# Fitting a minibinder to a PilZ domain

How do you grip a surface where greasy side chains sit among charged and polar ones, many of them on loops? A binder has to cover the former without leaving the latter short of hydrogen-bond partners. Here the target is a PilZ domain-containing protein from Echinimonadaceae, possibly just one domain of it, and the binder has 63 residues. All structures and binding outcomes below come from modelling, not measurement.

Target sequence: MITQGERRNFIRMSVDTPIRVKRLDSGDTISGTCQNLSATGLAVILSEPLKMGEEVEVFIDSTGDNIRPLEATATVLRMDPIEQDQYDVGFEITGYK

Starting binder, which the model cannot place reliably: SPAREELLDAVEVLGLLLPPEVFAELMRMARRGELTAERFRKAVPGFNKMLRQVVRRIERANQ

In silico complex, binder last:
């Protein structure tokens, strides 16, 4: 059973920032928008779909003086089509660089 | 308090994108109740939407 203290680290922050997603199987990079970020996951809008369970690397470039790039590995947990060429993808972060 | 806990969690998430020394200073101020919107904005310029979310949590924690 998860305690109250353990659940506080799951808060998600709305960020709406550019993100690049690199597919580990092909090396192809897809650009998108990271909508929100938590300690364990991200929600991203992409122009192309991904497969459930697919492993990727994610990169959020610095846009400010005190902001460093985020580099992490992640697995697709959820993939929801929104419109043509728009996909809402949920990731679980599996490792940080 | 729930607002205080949410602020600490928000600073933890932001810390994924911050240099370690900046993160440590923000967390120290947040734990002591010394983190204000002014101090936060001076420490972390950029990412207006993310900064607004954290500022809102700072303001809630200080109510």
């Amino acid at each position: 059973m998860i305690t109250q203290g353990e659940r506080r680290n799951f808060i998600r922050m709305s960020v709406d920032t550019p993100i690049r997603v690199k597919r580990l199987d092909s090396g192809d990079t897809i650009s998108g928008t990271c909508q929100n970020l938590s300690a364990t996951g991200l929600a991203v809008i992409l122009s192309e779909p991904l497969k459930m369970g697919e492993e990727v690397e994610v990169f959020i470039d610095s846009t400010g003086d005190n902001i460093r790039p985020l580099e992490a590995t992640a697995t697709v947990l959820r993939m929801d089509p929104i419109e043509q060429d728009q996909y809402d993808v949920g990731f679980e972060i599996t490792g940080y660089k | 308090s729930p607002a205080r806990e949410e602020l600490l969690d928000a600073v933890e998430v932001l810390g994924l994108l911050l240099p370690p020394e900046v993160f440590a200073e923000l967390m120290r101020m947040a734990r002591r109740g010394e983190l204000t919107a002014e101090r936060f904005r001076k420490a972390v310029p950029g990412f207006n939407k993310m900064l607004r979310q954290v500022v809102r949590r700072i303001e809630r924690a200080n109510q």

## 1. Leu17Tyr + Pro45Asp

Within the binder, Leu17Tyr + Pro45Asp decreases predicted affinity. Position 17 is in helix 1 and position 45 in a loop. Neither design docks convincingly, so contacts cannot explain the drop, and the starting sequence stays.

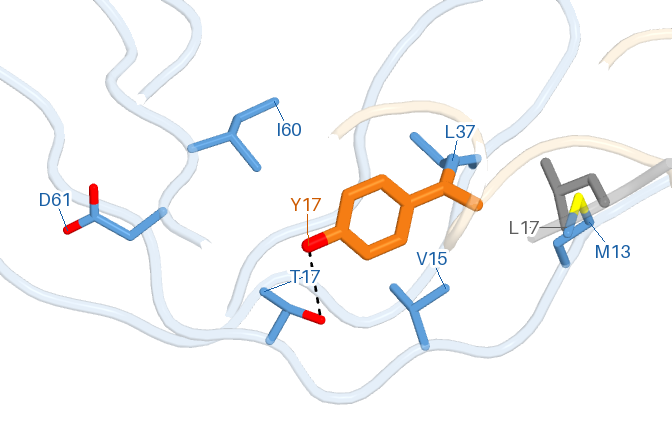
Leu17Tyr near target Met13, Val15, Leu37 and Ile60, with the old binder laid onto the new pose, the old side chain gray, the new one orange and target residues blue. Only one of the repeated predictions is pictured each time, with dashes for its possible hydrogen bonds; the description keeps to bonds found in a majority of the models.

## 2. Asp9Ala + Leu16Arg

The Asp9Ala + Leu16Arg variant shows reduced predicted binding. Helix 1 loses an acid and trades a hydrophobic side chain for a cation, but there is still no trustworthy complex to interpret. Both changes are dropped.

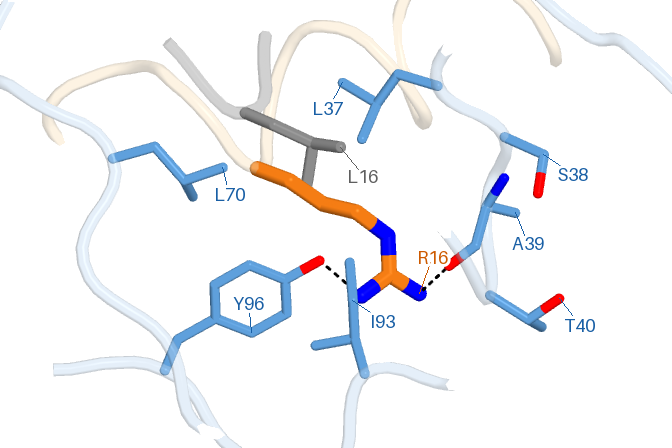
Leu16Arg with target Leu37, Leu70, Ile93 and Tyr96.

## 3. Pro19Glu

Against the best design so far, Pro19Glu is predicted to bind better. A credible pose appears, with this loop residue resting on target Asn66 and hydrogen bonding to it backbone to backbone. Proline lacks an amide hydrogen and restricts the chain, so its removal may matter more than the added charge. Glu19 is carried forward.

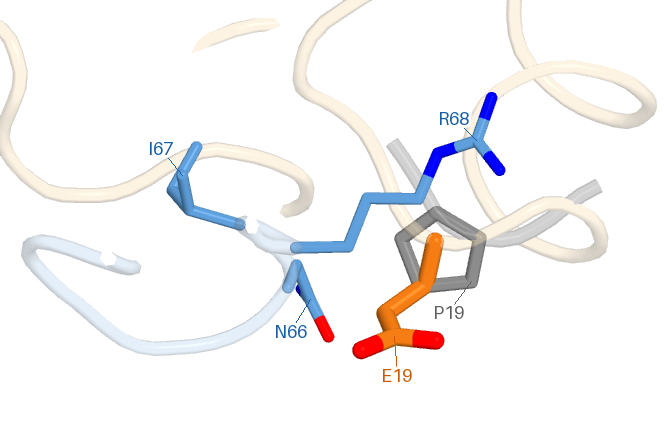
Pro19Glu with target Asn66, Ile67 and Arg68.

## 4. Leu14Ala + Arg57Tyr

Leu14Ala + Arg57Tyr greatly increases predicted affinity. In helix 4, Arg57 only grazes target Ile11, whereas Tyr57 packs against it, and a ring plausibly suits that hydrocarbon better than a charge does. Position 14, in helix 1, has no lasting contact either way. Binder Val13 also gains target Ile11 and binder Leu17 gains target Ile60, though contacts from binder Ala10 and Met50 are lost. Both changes stay and share the credit.

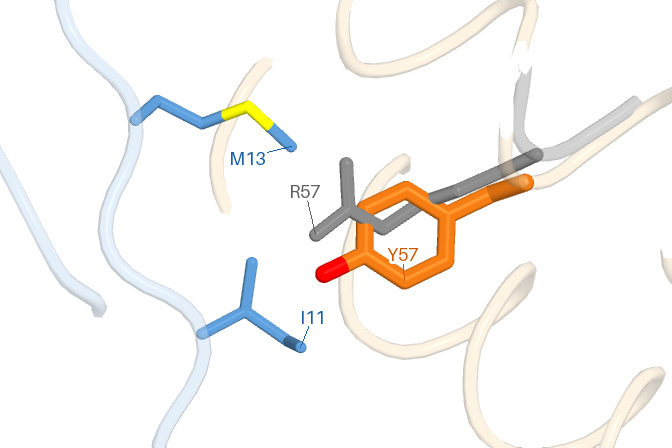
Arg57Tyr with target Ile11 and Met13.

## 5. Leu18Ala + Tyr57Val

The Leu18Ala + Tyr57Val variant shows sharply reduced modelled binding and loses its reliable pose. Loop residue Leu18 was only brushing target Asn66, Ile67 and Arg68, while Tyr57 covered target Ile11. Valine may be too short for that job, although trimming Leu18 could also contribute. Neither change is kept.

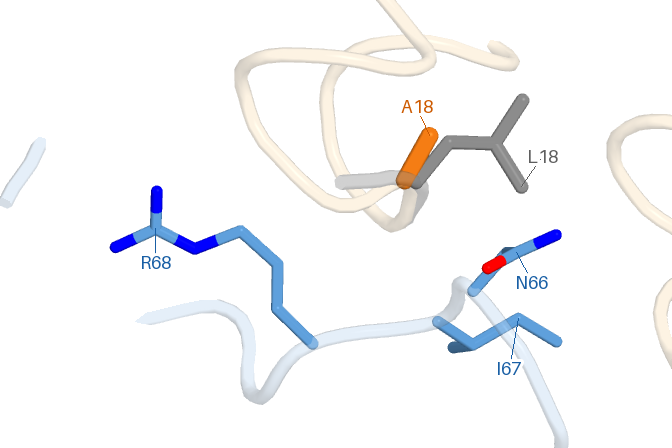
Leu18Ala with target Asn66, Ile67 and Arg68.

## 6. Leu17Val + Lys42Asn

Leu17Val + Lys42Asn is predicted to be far worse than the best design so far. Leu17 reaches a hydrophobic cluster of target Leu37, Ile60 and Leu70. Val17 keeps the backbone bond to target Arg68 but packs against target Ile67 instead, suggesting that it is too short to fill the cluster. In helix 3, position 42 loses its faint touch on target Asn66. The pair is discarded.

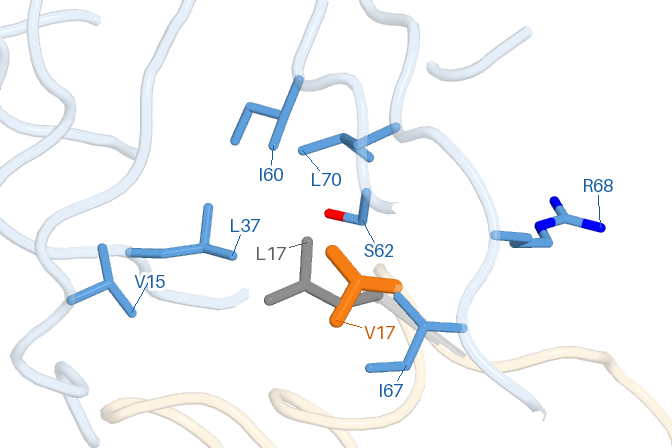
Leu17Val with target Leu37, Ile60, Ile67, Arg68 and Leu70.

## 7. Val13Phe

Val13Phe greatly decreases predicted affinity. Val13, in helix 1, nestles among target Ile11, Met13, Leu37 and Ser38, and with phenylalanine no dependable pose remains. The ring probably overfills the space, so valine stays.

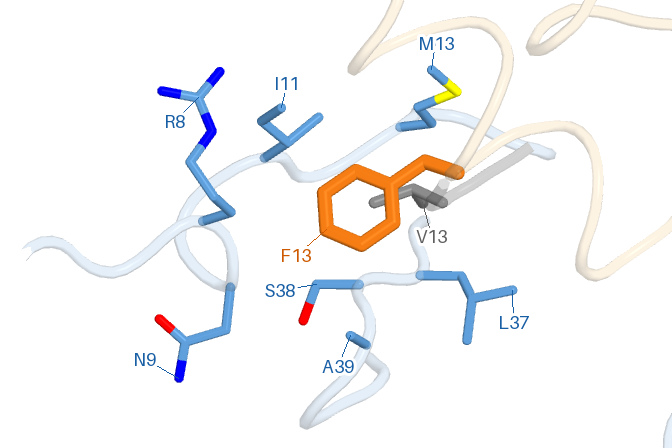
Val13Phe with target Ile11, Met13, Leu37 and Ser38.

## 8. Glu12Asp + Arg56Glu

The Glu12Asp + Arg56Glu variant shows improved predicted binding. Either acid at position 12 in helix 1 just skims target Asn9, and position 56 in helix 4 stays clear of the target. Contacts don't explain the gain, though a more negative binder might suit the target's nearby arginines. Both changes go forward.

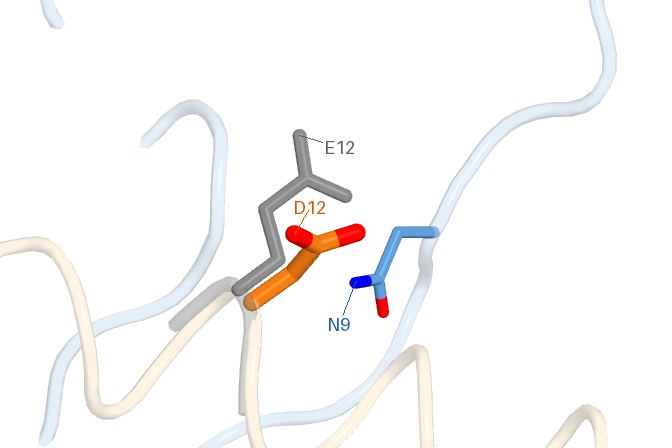
Glu12Asp with target Asn9.

## 9. Met50Leu + Gln53Glu

Met50Leu + Gln53Glu is computed to bind far worse than the best design so far. Both helix 4 positions still touch target Met13, but position 50 loses its backbone bond to target Ser14. Gln53 hydrogen bonds to the backbone of target Arg12 and Ser14 and to the serine side chain, while Glu53 retains only the Ser14 backbone bond. A carboxylate cannot donate hydrogen bonds as an amide does, which may be the cost. Neither is adopted.

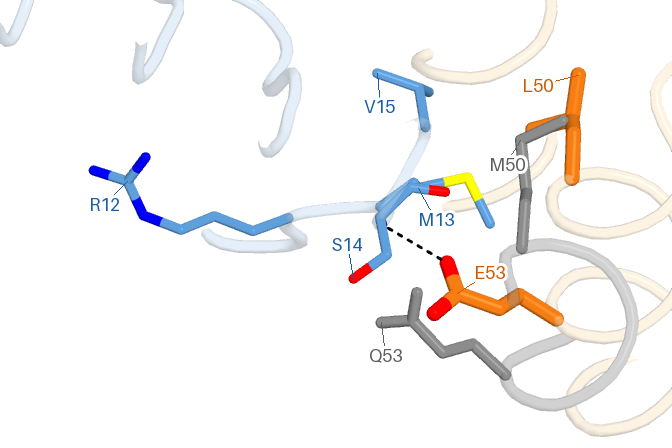
Gln53Glu + Met50Leu with target Arg12, Met13 and Ser14.

## 10. Asp9Tyr + Val13Asn

Asp9Tyr + Val13Asn sharply lowers predicted affinity. Tyr9 lies against target Arg8 and Ile11, giving up the aspartate's salt bridge to target Arg7 and the backbone hydrogen bond to target Asn9. Asn13 bonds to the backbone of target Ile11 and Ala39 but abandons packing on target Ile11, Met13 and Leu37. The new contacts apparently fail to repay the losses, and both changes are dropped.

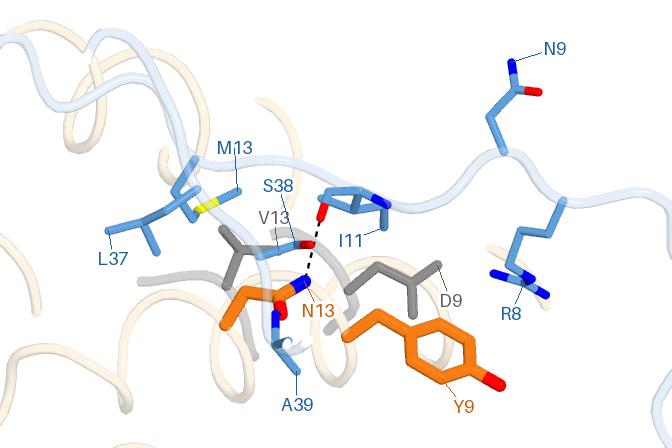
Val13Asn + Asp9Tyr with target Arg8, Asn9, Ile11, Met13, Leu37 and Ala39.

## 11. Ala10Tyr

The Ala10Tyr variant shows reduced modelled binding. Tyrosine turns a glancing contact with target Ile11 and Met13 into real packing, and binder Asp12 gains a salt bridge to target Arg8. However, binder Asp9 lets go of target Asn9, and binder Val13 of target Leu37. The ring seems to nudge helix 1 out of place, so alanine remains.

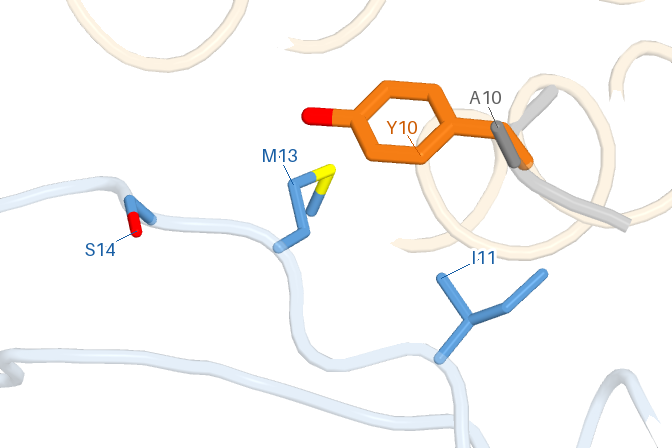
Ala10Tyr with target Ile11, Met13 and Ser14.

## 12. Val44Met + Asn48Thr

Val44Met + Asn48Thr is predicted to bind better than the best design so far. The longer Met44 reaches from its loop to pack against target Ile67, which valine hardly meets. Position 48, in helix 4, makes no stable contact either way. Binder Glu5 gains a salt bridge to target Arg7 and binder Ala10 settles onto target Ile11 and Met13, while binder Val13, Met50 and Val54 shed contacts. Methionine's reach is a plausible but untested cause, and both changes are kept.

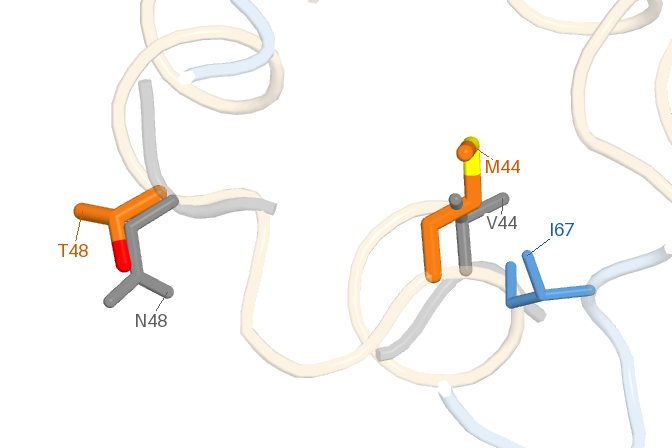
Val44Met + Asn48Thr with target Ile67.

## 13. Glu19Pro + Gln53Glu

Glu19Pro + Gln53Glu greatly decreases predicted affinity. Pro19 still touches target Asn66 but loses the backbone bond to it, and Glu53 again lacks the bond to target Arg12. Either loss could matter, and neither change survives.

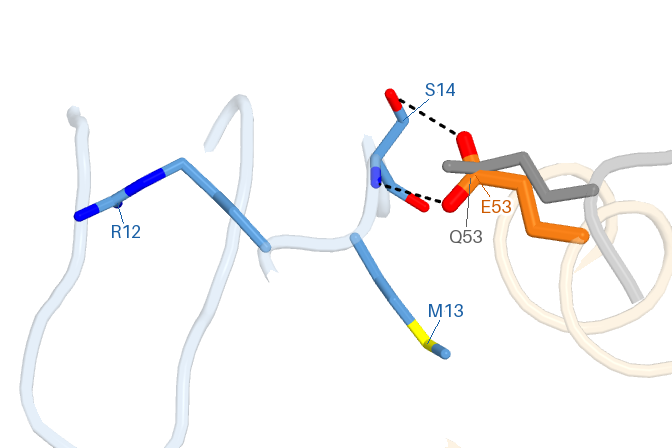
Gln53Glu with target Arg12, Met13 and Ser14.

## 14. Leu16Trp + Met50Leu

The Leu16Trp + Met50Leu variant shows much weaker predicted binding. Leu16 sits against target Leu37 and Tyr96. Trp16 leaves Leu37, spreads over target Ala39, Leu70, Ile93 and Tyr96, and bonds to the target's Ser38 backbone. Binder Glu5 and Asp9 both lose target Arg7, so the indole may displace helix 1. Leu50 keeps target Met13 but cannot be ruled out as a cause. The pair is set aside.

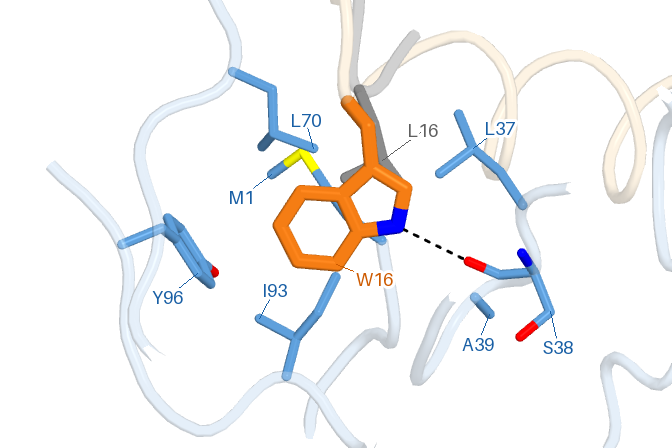
Leu16Trp with target Leu37, Ser38, Ala39, Leu70, Ile93 and Tyr96.

## 15. Glu19Asn + Phe47Arg

Glu19Asn + Phe47Arg is computed to bind far worse than the best design so far. Asn19 preserves the backbone bond to target Asn66 but loses touch with target Arg68. Loop residue Phe47 covers target Val15 and Ile67, whereas Arg47 only hydrogen bonds to the Val15 backbone. Uncovering that greasy patch likely contributes, and neither change is retained.

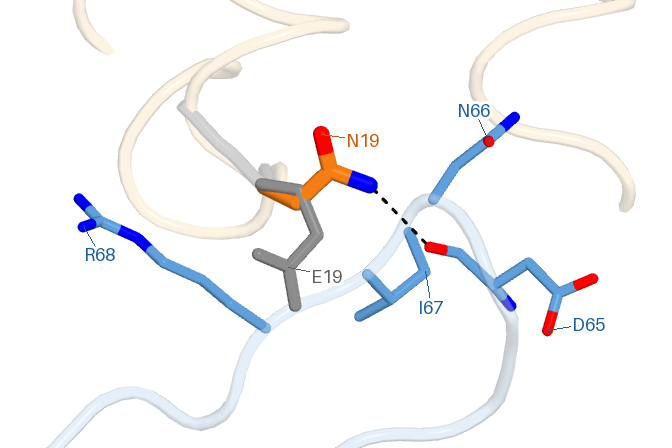
Glu19Asn with target Asn66, Ile67 and Arg68.

## 16. Asp9Glu + Val54Ala

Asp9Glu + Val54Ala decreases predicted affinity. Despite its unchanged charge, Glu9 loses target Arg7 and Asn9, keeping only target Ile11, so side-chain length appears to matter. Position 54, in helix 4, just grazes target Met13 either way. Both changes are dropped.

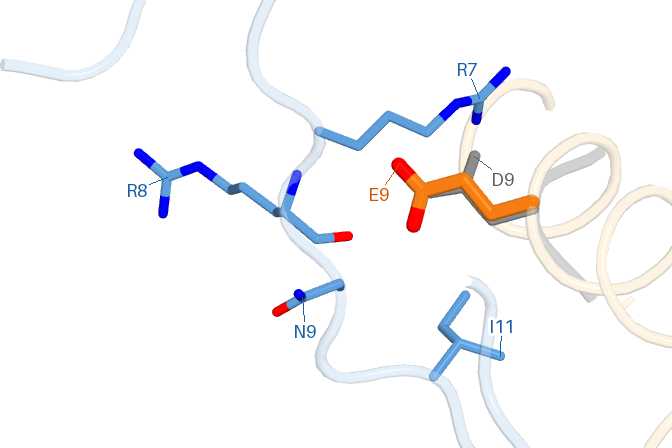
Asp9Glu with target Arg7, Arg8, Asn9 and Ile11.

## What this target wants

The best design overall is variant 12, which combines Glu12Asp, Leu14Ala, Pro19Glu, Val44Met, Asn48Thr, Arg56Glu and Arg57Tyr. It has a confidently modelled interface and is predicted to bind far better than the start.

Final binder: SPAREELLDAVDVAGLLLEPEVFAELMRMARRGELTAERFRKAMPGFTKMLRQVVEYIERANQ

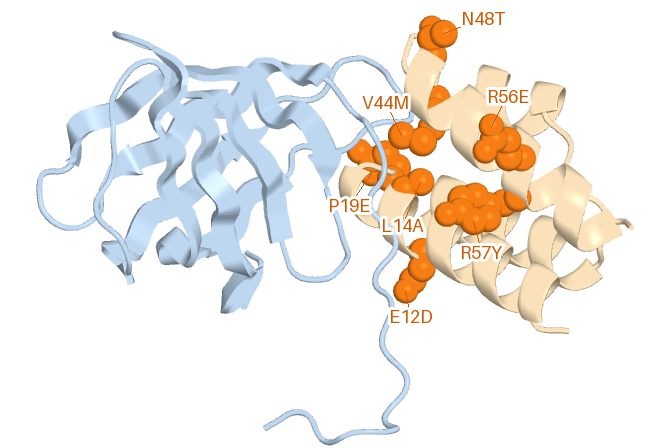
The final complex, with the target pale blue, the binder pale orange and side chains that differ from the start as orange spheres.

The predictions favor closely fitted hydrophobic side chains on helix 1: small Ala10 and Val13 around target Met13, and Leu16 and Leu17 on the cluster around target Leu37. They also favor longer or aromatic groups further along, with binder Met44 and Phe47 on target Ile67, Met50 on target Met13 and Tyr57 on target Ile11.

Among polar contacts, they favor binder Glu5 and Asp9 facing target Arg7, the Gln53 amide beside target Arg12 and Ser14, and a Glu19 backbone bond to target Asn66. Binder Lys49 also pairs with target Asp16, though it is never varied.

The clearest things to avoid, judging from single changes, are rings at binder positions 10 and 13 and proline at 19. Paired changes argue more tentatively against tryptophan at 16, valine at 17 or 57, arginine at 47, leucine at 50 and glutamate at 53.